The target is an ATP cone domain-containing protein from Eubacteriales, possibly a single domain of it.

Target sequence: MKVTKRDGRIQDFDKNKIKVSIMRASDDAKIPLNTSDIENITDSILKEMPEKDVVEVIEIHKVAIKVLKDFGFNKIALLFDEASSLT

Starting nanobody binder, numbered sequentially along the chain: QVQLQESGGGLVQAGGSLRLSCAASGRTDSIFAMGWFRQAPGKEREFVATIIWSASLTYYTDSVKGRFTISRDNAKNTVYLQMNSLKPDDTAVYYCAALTEKGNLLSYPENYLYWGQGTQVTVSS

Predicted starting complex, target first:
Amino acid sequence: MKVTKRDGRIQDFDKNKIKVSIMRASDDAKIPLNTSDIENITDSILKEMPEKDVVEVIEIHKVAIKVLKDFGFNKIALLFDEASSLT
Amino acid sequence: QVQLQESGGGLVQAGGSLRLSCAASGRTDSIFAMGWFRQAPGKEREFVATIIWSASLTYYTDSVKGRFTISRDNAKNTVYLQMNSLKPDDTAVYYCAALTEKGNLLSYPENYLYWGQGTQVTVSS
Repeated sequence: MKVTKRDGRIQDFDKNKIKVSIMRASDDAKIPLNTSDIENITDSILKEMPEKDVVEVIEIHKVAIKVLKDFGFNKIALLFDEASSLT
Repeated sequence: QVQLQESGGGLVQAGGSLRLSCAASGRTDSIFAMGWFRQAPGKEREFVATIIWSASLTYYTDSVKGRFTISRDNAKNTVYLQMNSLKPDDTAVYYCAALTEKGNLLSYPENYLYWGQGTQVTVSS
């Protein structure tokens, strides 16, 4: 799967970028997710992704926010959203 | 109040499979997540897997990923644990549990308000 960045560049999807962003948001929310939590959330994000060869980064972020909310982590979802809008 | 009833436990040889069921009744509209814990003799109760009720999102402990699958049947208020490639280390009493509050970490048994009575799973070598 490839990702279209906001500036139009196309890159390979990097799962670790999503994990780091979630981990940072959970630390900022003071809800310390462990490695297993982050792996399970990330796996759910990948499962919910549209079946496309190329996906826009905004679509990935929208799925991640929805998954975080569905897990009940509304504060983490908010902080993830705020951080992702700067990139 | 939520009542939980497990079934499907038993004796199976290593490499085999079992499917556990947990039927929920009562105020099932209050359930946020429902899942499974297990307890081997002399050990503390440990997390196995849970499913988010409304979104069908799943969460597994590392030692069962790829071997166990949690799923649900909305029409029957029932959660299933399909256990494949069973190992002697999987031998335990398996408990169904329900969590009613959002925002709680899913792997901690103290966050689950309702519990079943348990079903024995024994894996022989």

All structures and effects described here come from computation, and none is measured by experiment.

## Design 1: I52Y/Y59H

The binder is altered by I52Y/Y59H, and its predicted grip on the target is greatly loosened. Both positions lie in CDR2. In the starting design, Ile52 rests against the target's Phe71, while Tyr59 hydrogen-bonds to the side chain and backbone of target Asp37 and lies against Asn40 and Phe71. The variant has no reliable placement, so its contacts are unknown. Tyrosine may crowd position 52, and histidine may be too short to reach Asp37. The starting design remains the running best.

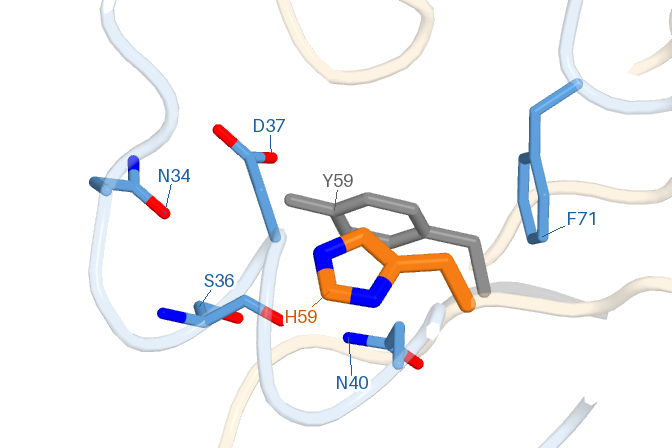
Y59H laid onto the starting pose near target Asp37, Asn40 and Phe71, with the old side chain gray, the new one orange and target residues blue. Only one of the repeated predictions is pictured each time, with dashes for its possible hydrogen bonds; the description keeps to bonds found in a majority of the models.

## Design 2: I52M/T58W

I52M/T58W in the binder: likely a far poorer binder than the running best. Methionine keeps position 52 hydrophobic but trades a compact, branched shape for a flexible one. Thr58 in CDR2 only grazes the target's Asn40, Ser44 and Phe71, and tryptophan may be too large there. With no dependable model of the complex, the two effects cannot be separated.

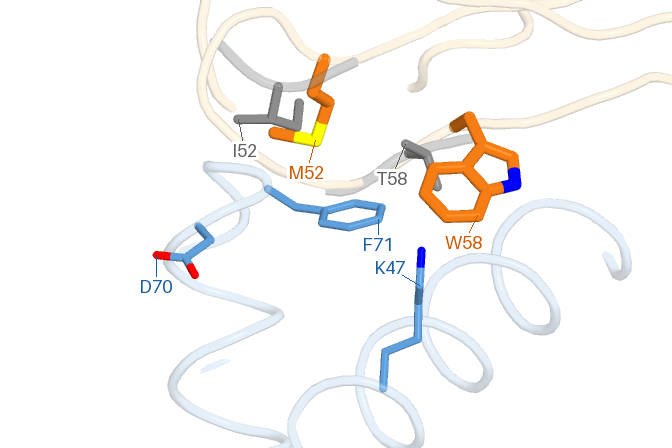
T58W and I52M with target Lys47, Asp70 and Phe71.

## Design 3: F32L/I52G

Our model suggests that F32L/I52G severely hinders recognition of the target. The binder's Phe32, in CDR1, and Ile52 both lean on target Phe71. Leucine removes an aromatic ring and glycine a whole side chain, which plausibly leaves Phe71 poorly covered. No convincing binding arrangement emerges.

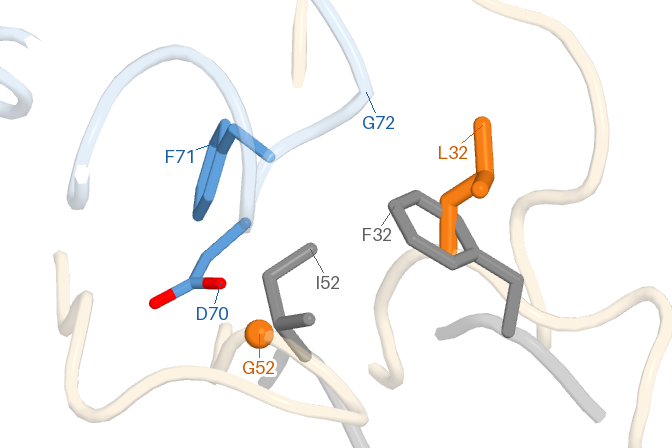
F32L and I52G with target Asp70, Phe71 and Gly72.

## Design 4: I52T/Y59R

If the binder takes on I52T/Y59R, its engagement with the target will likely be badly impaired. Threonine keeps the branching of Ile52 but offers target Phe71 less nonpolar surface. Arginine could in principle pair with target Asp37, yet it lacks the ring that Tyr59 sets against Asn40 and Phe71. The variant cannot be positioned with any certainty.

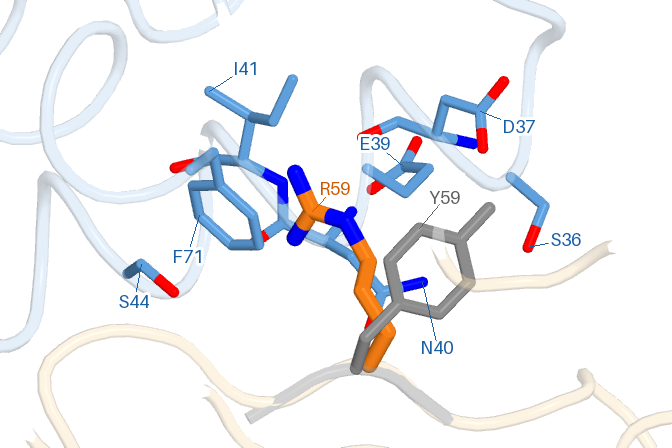
Y59R overlaid on the starting pose near target Asp37, Asn40 and Phe71.

## Design 5: F32I/Y59S

Summary for F32I/Y59S: a large predicted setback. The binder loses two aromatic rings that touch target Phe71. Serine retains a hydroxyl, but probably holds it too close to the backbone to reproduce the bonds from Tyr59 to target Asp37. The modelled complex is unreliable, and the starting design is still the running best.

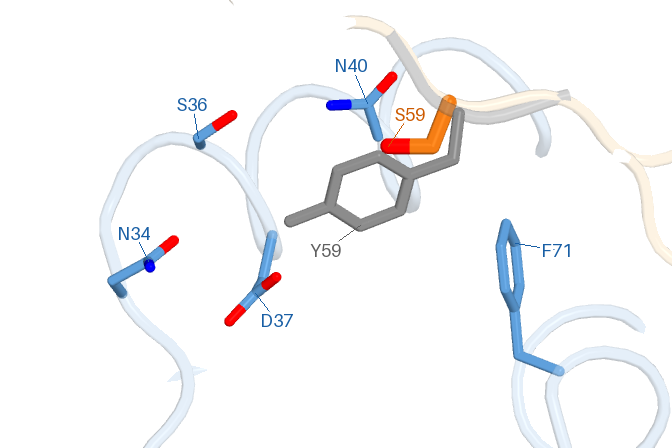
Y59S overlaid on the starting pose near target Asp37, Asn40 and Phe71.

## Design 6: F32H/A55R

The binder is altered by F32H/A55R, and its predicted grip on the target is tightened. Where Phe32 touched target Phe71, His32 sits against Asp70 and hydrogen-bonds to its backbone. In CDR2, Ala55 merely contacted Asp70, whereas Arg55 forms salt bridges with the target's Glu48 and Asp70. It also lies along Glu48 and Lys66, and the two acids may offset the nearby positive charge of that lysine.

The binder shifts on the target. Its Ile52 gains contact with Asp70, the backbone of its Ser56 bonds to Lys47, and its Leu57 leaves Asp70 and meets Ser44. Its Tyr59 loses the backbone bond and close packing with Asp37 but keeps a hydrogen bond to that residue. The new polar contacts plausibly explain the gain, though neither replacement can be credited alone. Both are carried forward in the new running best.

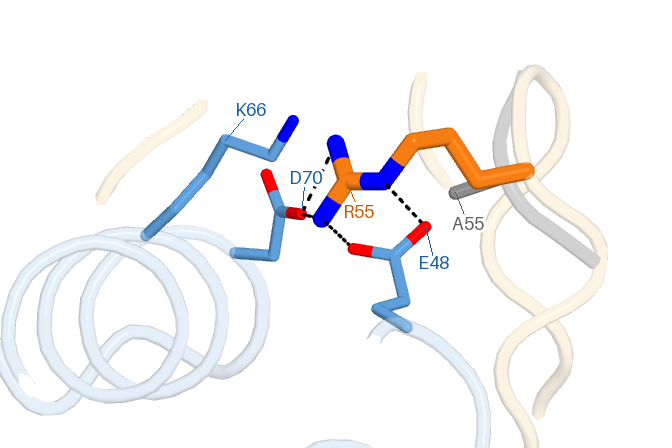
A55R with target Glu48, Lys66 and Asp70, the old binder laid onto the new pose.

## Design 7: I52Q/G103P

I52Q/G103P in the binder: likely a much poorer binder than the running best. Ile52 now touches the target's Asp70 and Phe71, and glutamine puts a polar amide beside that ring. The backbone of Gly103, in CDR3, hydrogen-bonds to target Asn74. Proline restricts the backbone and lacks an amide hydrogen, so it may distort this loop. No trustworthy placement is found.

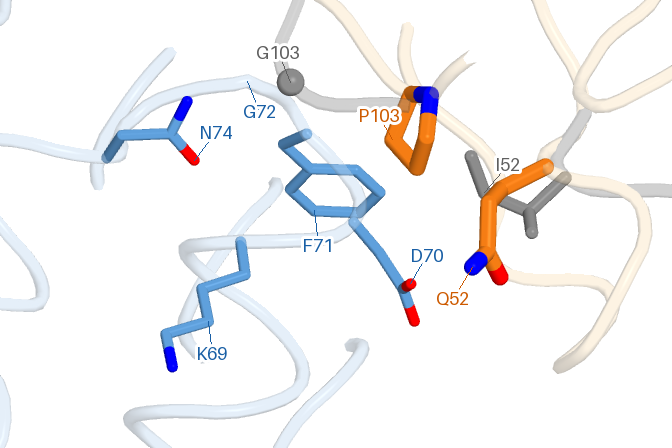
I52Q and G103P overlaid on the earlier pose near target Asp70, Phe71 and Asn74.

## Design 8: R55Q/L106M

Our model suggests that R55Q/L106M strongly hinders recognition of the target. Neutral glutamine cannot make the salt bridges from Arg55 to the target's Glu48 and Asp70. In CDR3, methionine changes the shape that Leu106 presents to target Phe71. Either could matter, and the complex is too uncertain to show which.

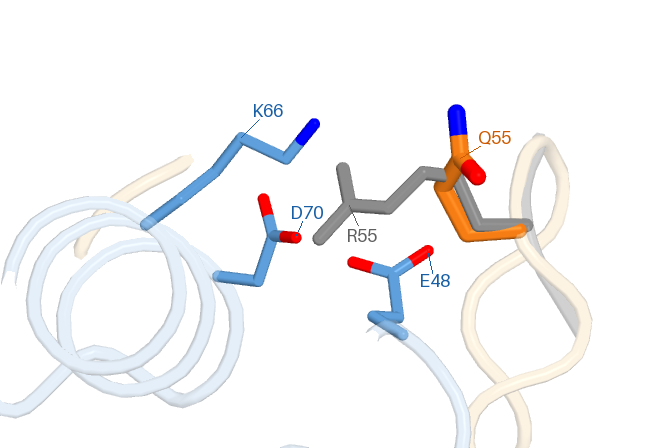
R55Q overlaid on the earlier pose near target Glu48, Lys66 and Asp70.

## Design 9: I52Y/G103H

If the binder takes on I52Y/G103H, its engagement with the target will likely be severely impaired. Tyrosine again adds bulk at position 52, beside the target's Asp70 and Phe71. Histidine adds a side chain where Gly103 brings the binder's backbone up to target Asn74. Crowding is a reasonable guess, but there is no settled pose to confirm it.

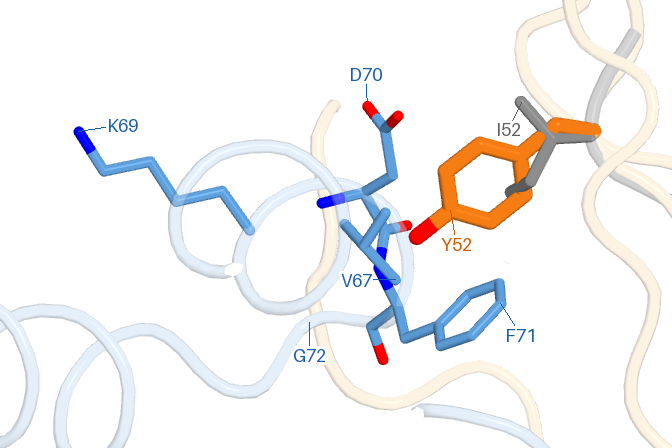
I52Y overlaid on the earlier pose near target Asp70, Phe71 and Gly72.

## Design 10: Y59G/N104W

Summary for Y59G/N104W: a major predicted setback. In the running best, Tyr59 bonds to target Asp37 and nestles against Asn40, Phe71 and Phe73, and glycine has no side chain to do any of this. Asn104 in CDR3 only brushes the target's Phe71 and Gly72. Tryptophan there does not rescue the variant, whose placement is unresolved.

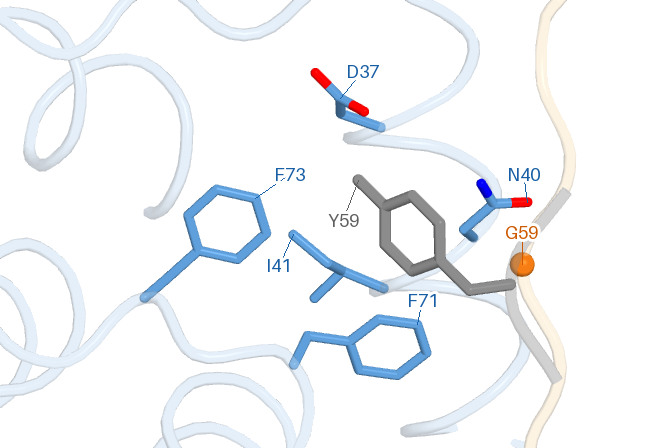
Y59G with target Asp37, Asn40, Phe71 and Phe73.

## Design 11: I52L/Y59R

The binder is altered by I52L/Y59R, and its predicted grip on the target is sharply loosened. Leucine is a conservative substitute for Ile52, although it branches differently. Arginine at 59 is the larger change, putting a charge where a ring met the target's Phe71 and Phe73. This makes it the likelier culprit, but without a credible complex leucine cannot be cleared.

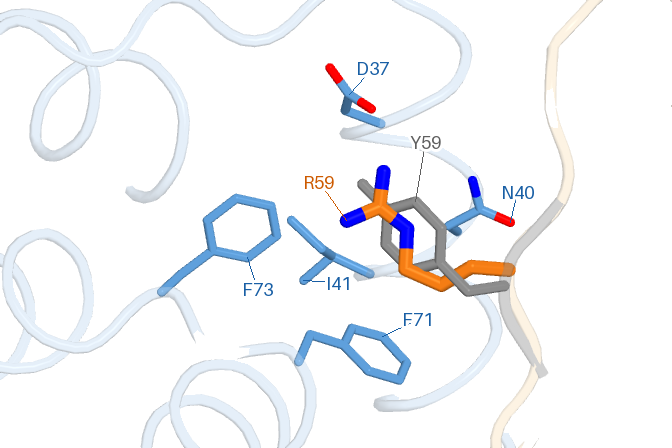
Y59R overlaid on the earlier pose near target Asp37, Phe71 and Phe73.

## Design 12: T58Q/N104L

T58Q/N104L in the binder: likely a better binder than the running best. Like the threonine before it, Gln58 skims the target's Asn40, Ser44 and Phe71, and it now reaches Lys47 as well. Leu104 stays in light contact with target Phe71 and Gly72, where a nonpolar side chain may suit better. The binder's framework Lys65 also gains contact with target Glu39. These small differences do not fully explain the gain. Both replacements join F32H/A55R in the new running best.

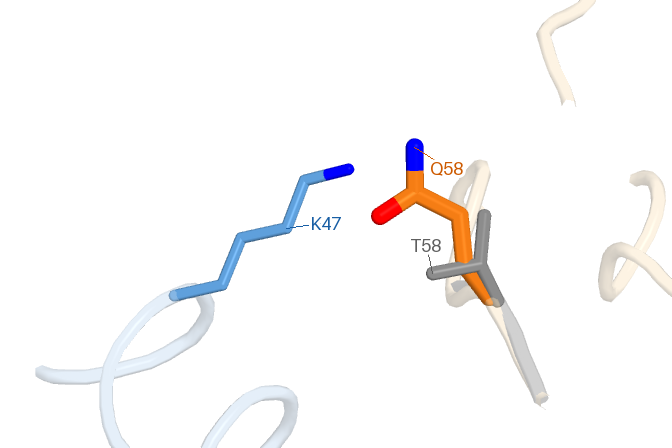
T58Q with target Lys47.

## Design 13: I52Y/R55H

Our model suggests that I52Y/R55H greatly hinders recognition of the target. Histidine is shorter than Arg55 and mostly uncharged at neutral pH, so it is unlikely to bridge the target's Glu48 and Asp70. Tyrosine at 52 has now left the complex ill-defined alongside three different replacements, which suggests, without proving, that it fits poorly beside target Phe71.

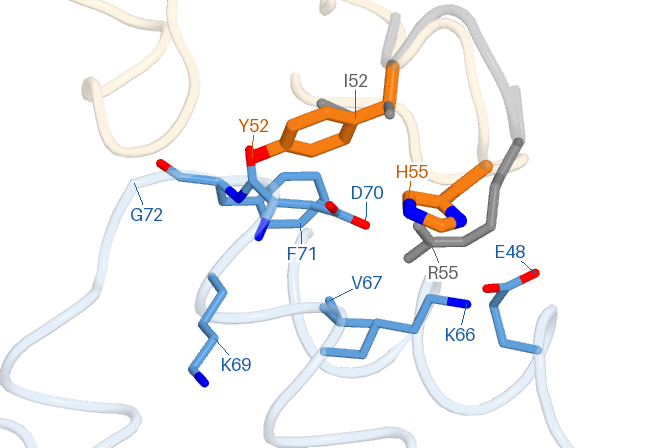
R55H and I52Y overlaid on the earlier pose near target Glu48, Asp70 and Phe71.

## Design 14: R55F/S56T

If the binder takes on R55F/S56T, its engagement with the target will likely be heavily impaired. Phe55 makes no lasting contact, so the salt bridges to the target's Glu48 and Asp70 disappear. Thr56 only grazes target Lys47, to which the Ser56 backbone was bonded. The binder also loses the packing of His32 against Asp70 and the bond from Gly103 to Asn74. New hydrogen bonds from its Gln58 to Lys47 and from its Asp62 backbone to Ser36 apparently do not compensate.

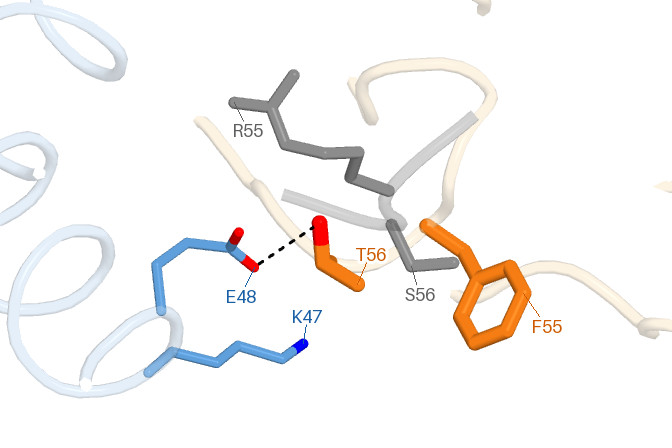
R55F and S56T with target Lys47 and Glu48, the old binder laid onto the new pose.

## Design 15: R55G/L105M

Summary for R55G/L105M: a predicted setback. Gly55 gives up the salt bridges and retains only a faint contact with target Glu48. In CDR3, Leu105 lay against the target's Gly72 and Phe73, while Met105 keeps only Phe73. The binder's Gly103 also loses its bond to target Asn74. The decline is milder than in the other designs that replace Arg55, perhaps because glycine brings no ill-fitting side chain, though the accompanying replacements differ. Design 12 remains the running best.

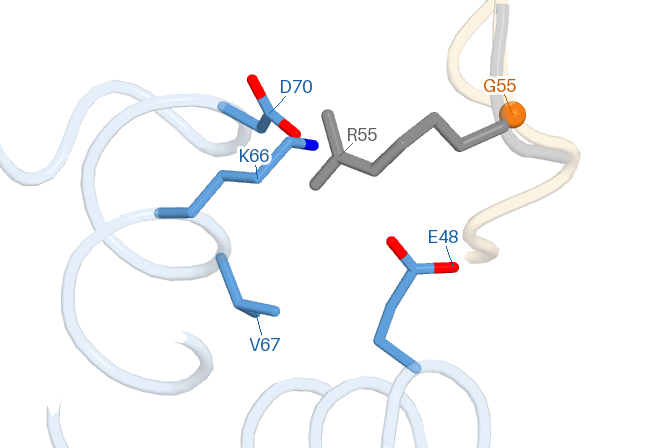
R55G with target Glu48, Lys66 and Asp70.

## Design 16: I52M/Y59M

The binder is altered by I52M/Y59M, and its predicted grip on the target is loosened drastically. Both positions can still offer nonpolar surface to target Phe71, but methionine has neither the branching of Ile52 nor the ring and hydroxyl that Tyr59 presents to target Asp37. The binder finds no well-defined position, suggesting that hydrophobic character alone is insufficient.

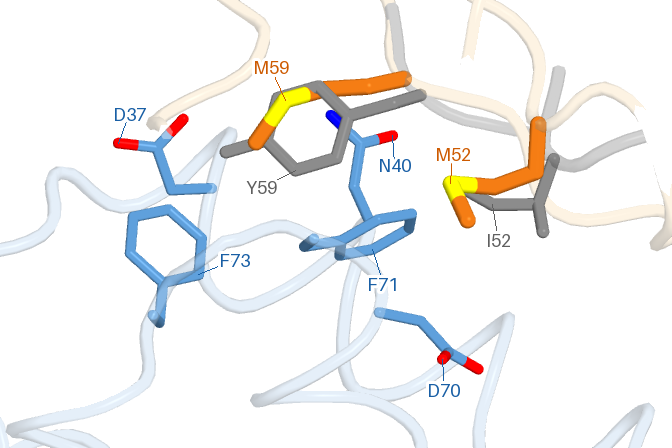
Y59M and I52M with target Asp37, Asp70, Phe71 and Phe73.

## Design 17: L99A/L113D

L99A/L113D in the binder: likely a better binder than the running best. Neither CDR3 position holds a steady contact with the target, before or after. The only contact change is at the binder's Leu57, which leaves target Phe71 and meets Lys47. The contacts do not explain the gain, and an indirect effect on the shape of CDR3 is only a possibility. Both replacements are carried forward in the new running best.

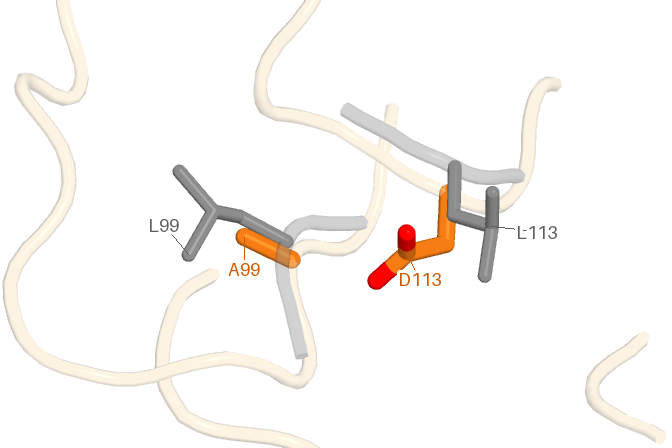
L99A and L113D, with no target residue close enough to be drawn.

## Design 18: Y59L/L105V

Our model suggests that Y59L/L105V seriously hinders recognition of the target. A leucine side chain cannot make the hydrogen bond from Tyr59 to target Asp37. Valine shortens the side chain with which Leu105 reaches the target's Gly72 and Phe73. Both replacements may therefore weaken the hold on Phe73, though the predicted arrangement is too doubtful to inspect.

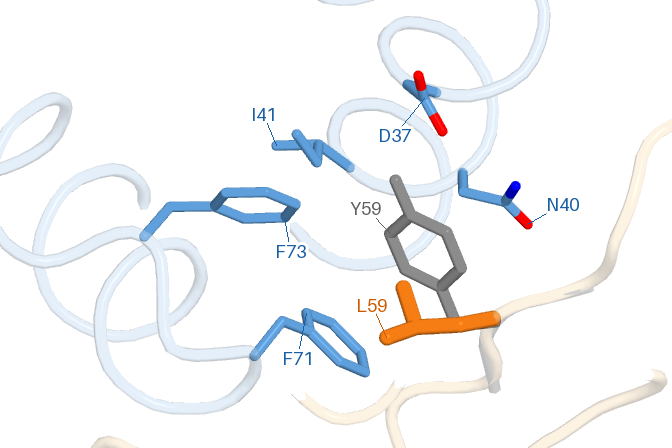
Y59L overlaid on the earlier pose near target Asp37, Phe71 and Phe73.

## Design 19: L57Y/Y59W

If the binder takes on L57Y/Y59W, its engagement with the target will likely be greatly impaired. Leu57 in CDR2 lies along the target's helical Ser44, Lys47 and Glu48, where tyrosine may not fit. Tryptophan keeps position 59 aromatic but is larger and lacks the hydroxyl suited to target Asp37. No reliable complex results, and the running best is unchanged.

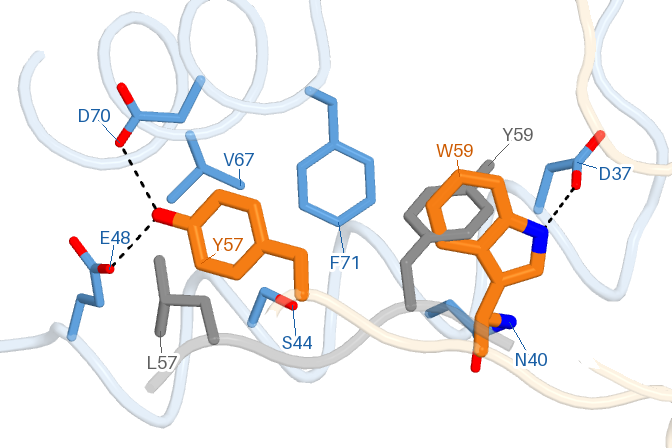
L57Y and Y59W with target Asp37, Ser44, Glu48 and Phe71.

## The final design

The best design overall is design 17, which carries F32H/A55R/T58Q/L99A/N104L/L113D. It is predicted to bind far better than the starting design, and its interface is modelled with confidence.

Final sequence: QVQLQESGGGLVQAGGSLRLSCAASGRTDSIHAMGWFRQAPGKEREFVATIIWSRSLQYYTDSVKGRFTISRDNAKNTVYLQMNSLKPDDTAVYYCAAATEKGLLLSYPENYDYWGQGTQVTVSS

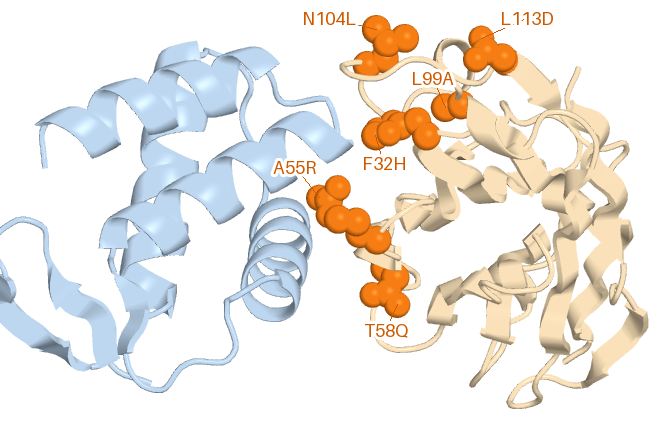
The whole final complex, with the target pale blue, the binder pale orange and the side chains that differ from the start as orange spheres.

## What the target wants from a binder

The predictions favor close nonpolar cover for the target's Phe71 and Phe73. The binder's Thr50, Ile52 and Leu106 surround Phe71, Leu105 meets Phe73, and Tyr59 touches both while hydrogen-bonding to target Asp37. Position 52 appears to need a compact, branched hydrophobic side chain, and position 59 a ring with a hydroxyl. Every design that replaces either fares far worse, although each also carries another replacement.

Around this patch, the predictions favor polar partners. A long, positive side chain at binder position 55 bridges the target's Glu48 and Asp70, and histidine at 32 bonds to the Asp70 backbone. The binder's Leu57 lies along the helix bearing Ser44, and its framework Lys65 pairs with target Asp43. The backbones of the binder's Ser56, Tyr60 and Gly103 bond to the target's Lys47, Asn40 and Asn74, respectively.

The models argue against replacing Ile52 or Tyr59, removing the charge at 55, or putting proline or a bulky residue at 103. They leave more room at the binder's edge and away from the contact surface, where glutamine at 58 with leucine at 104, and alanine at 99 with aspartate at 113, are favored as pairs.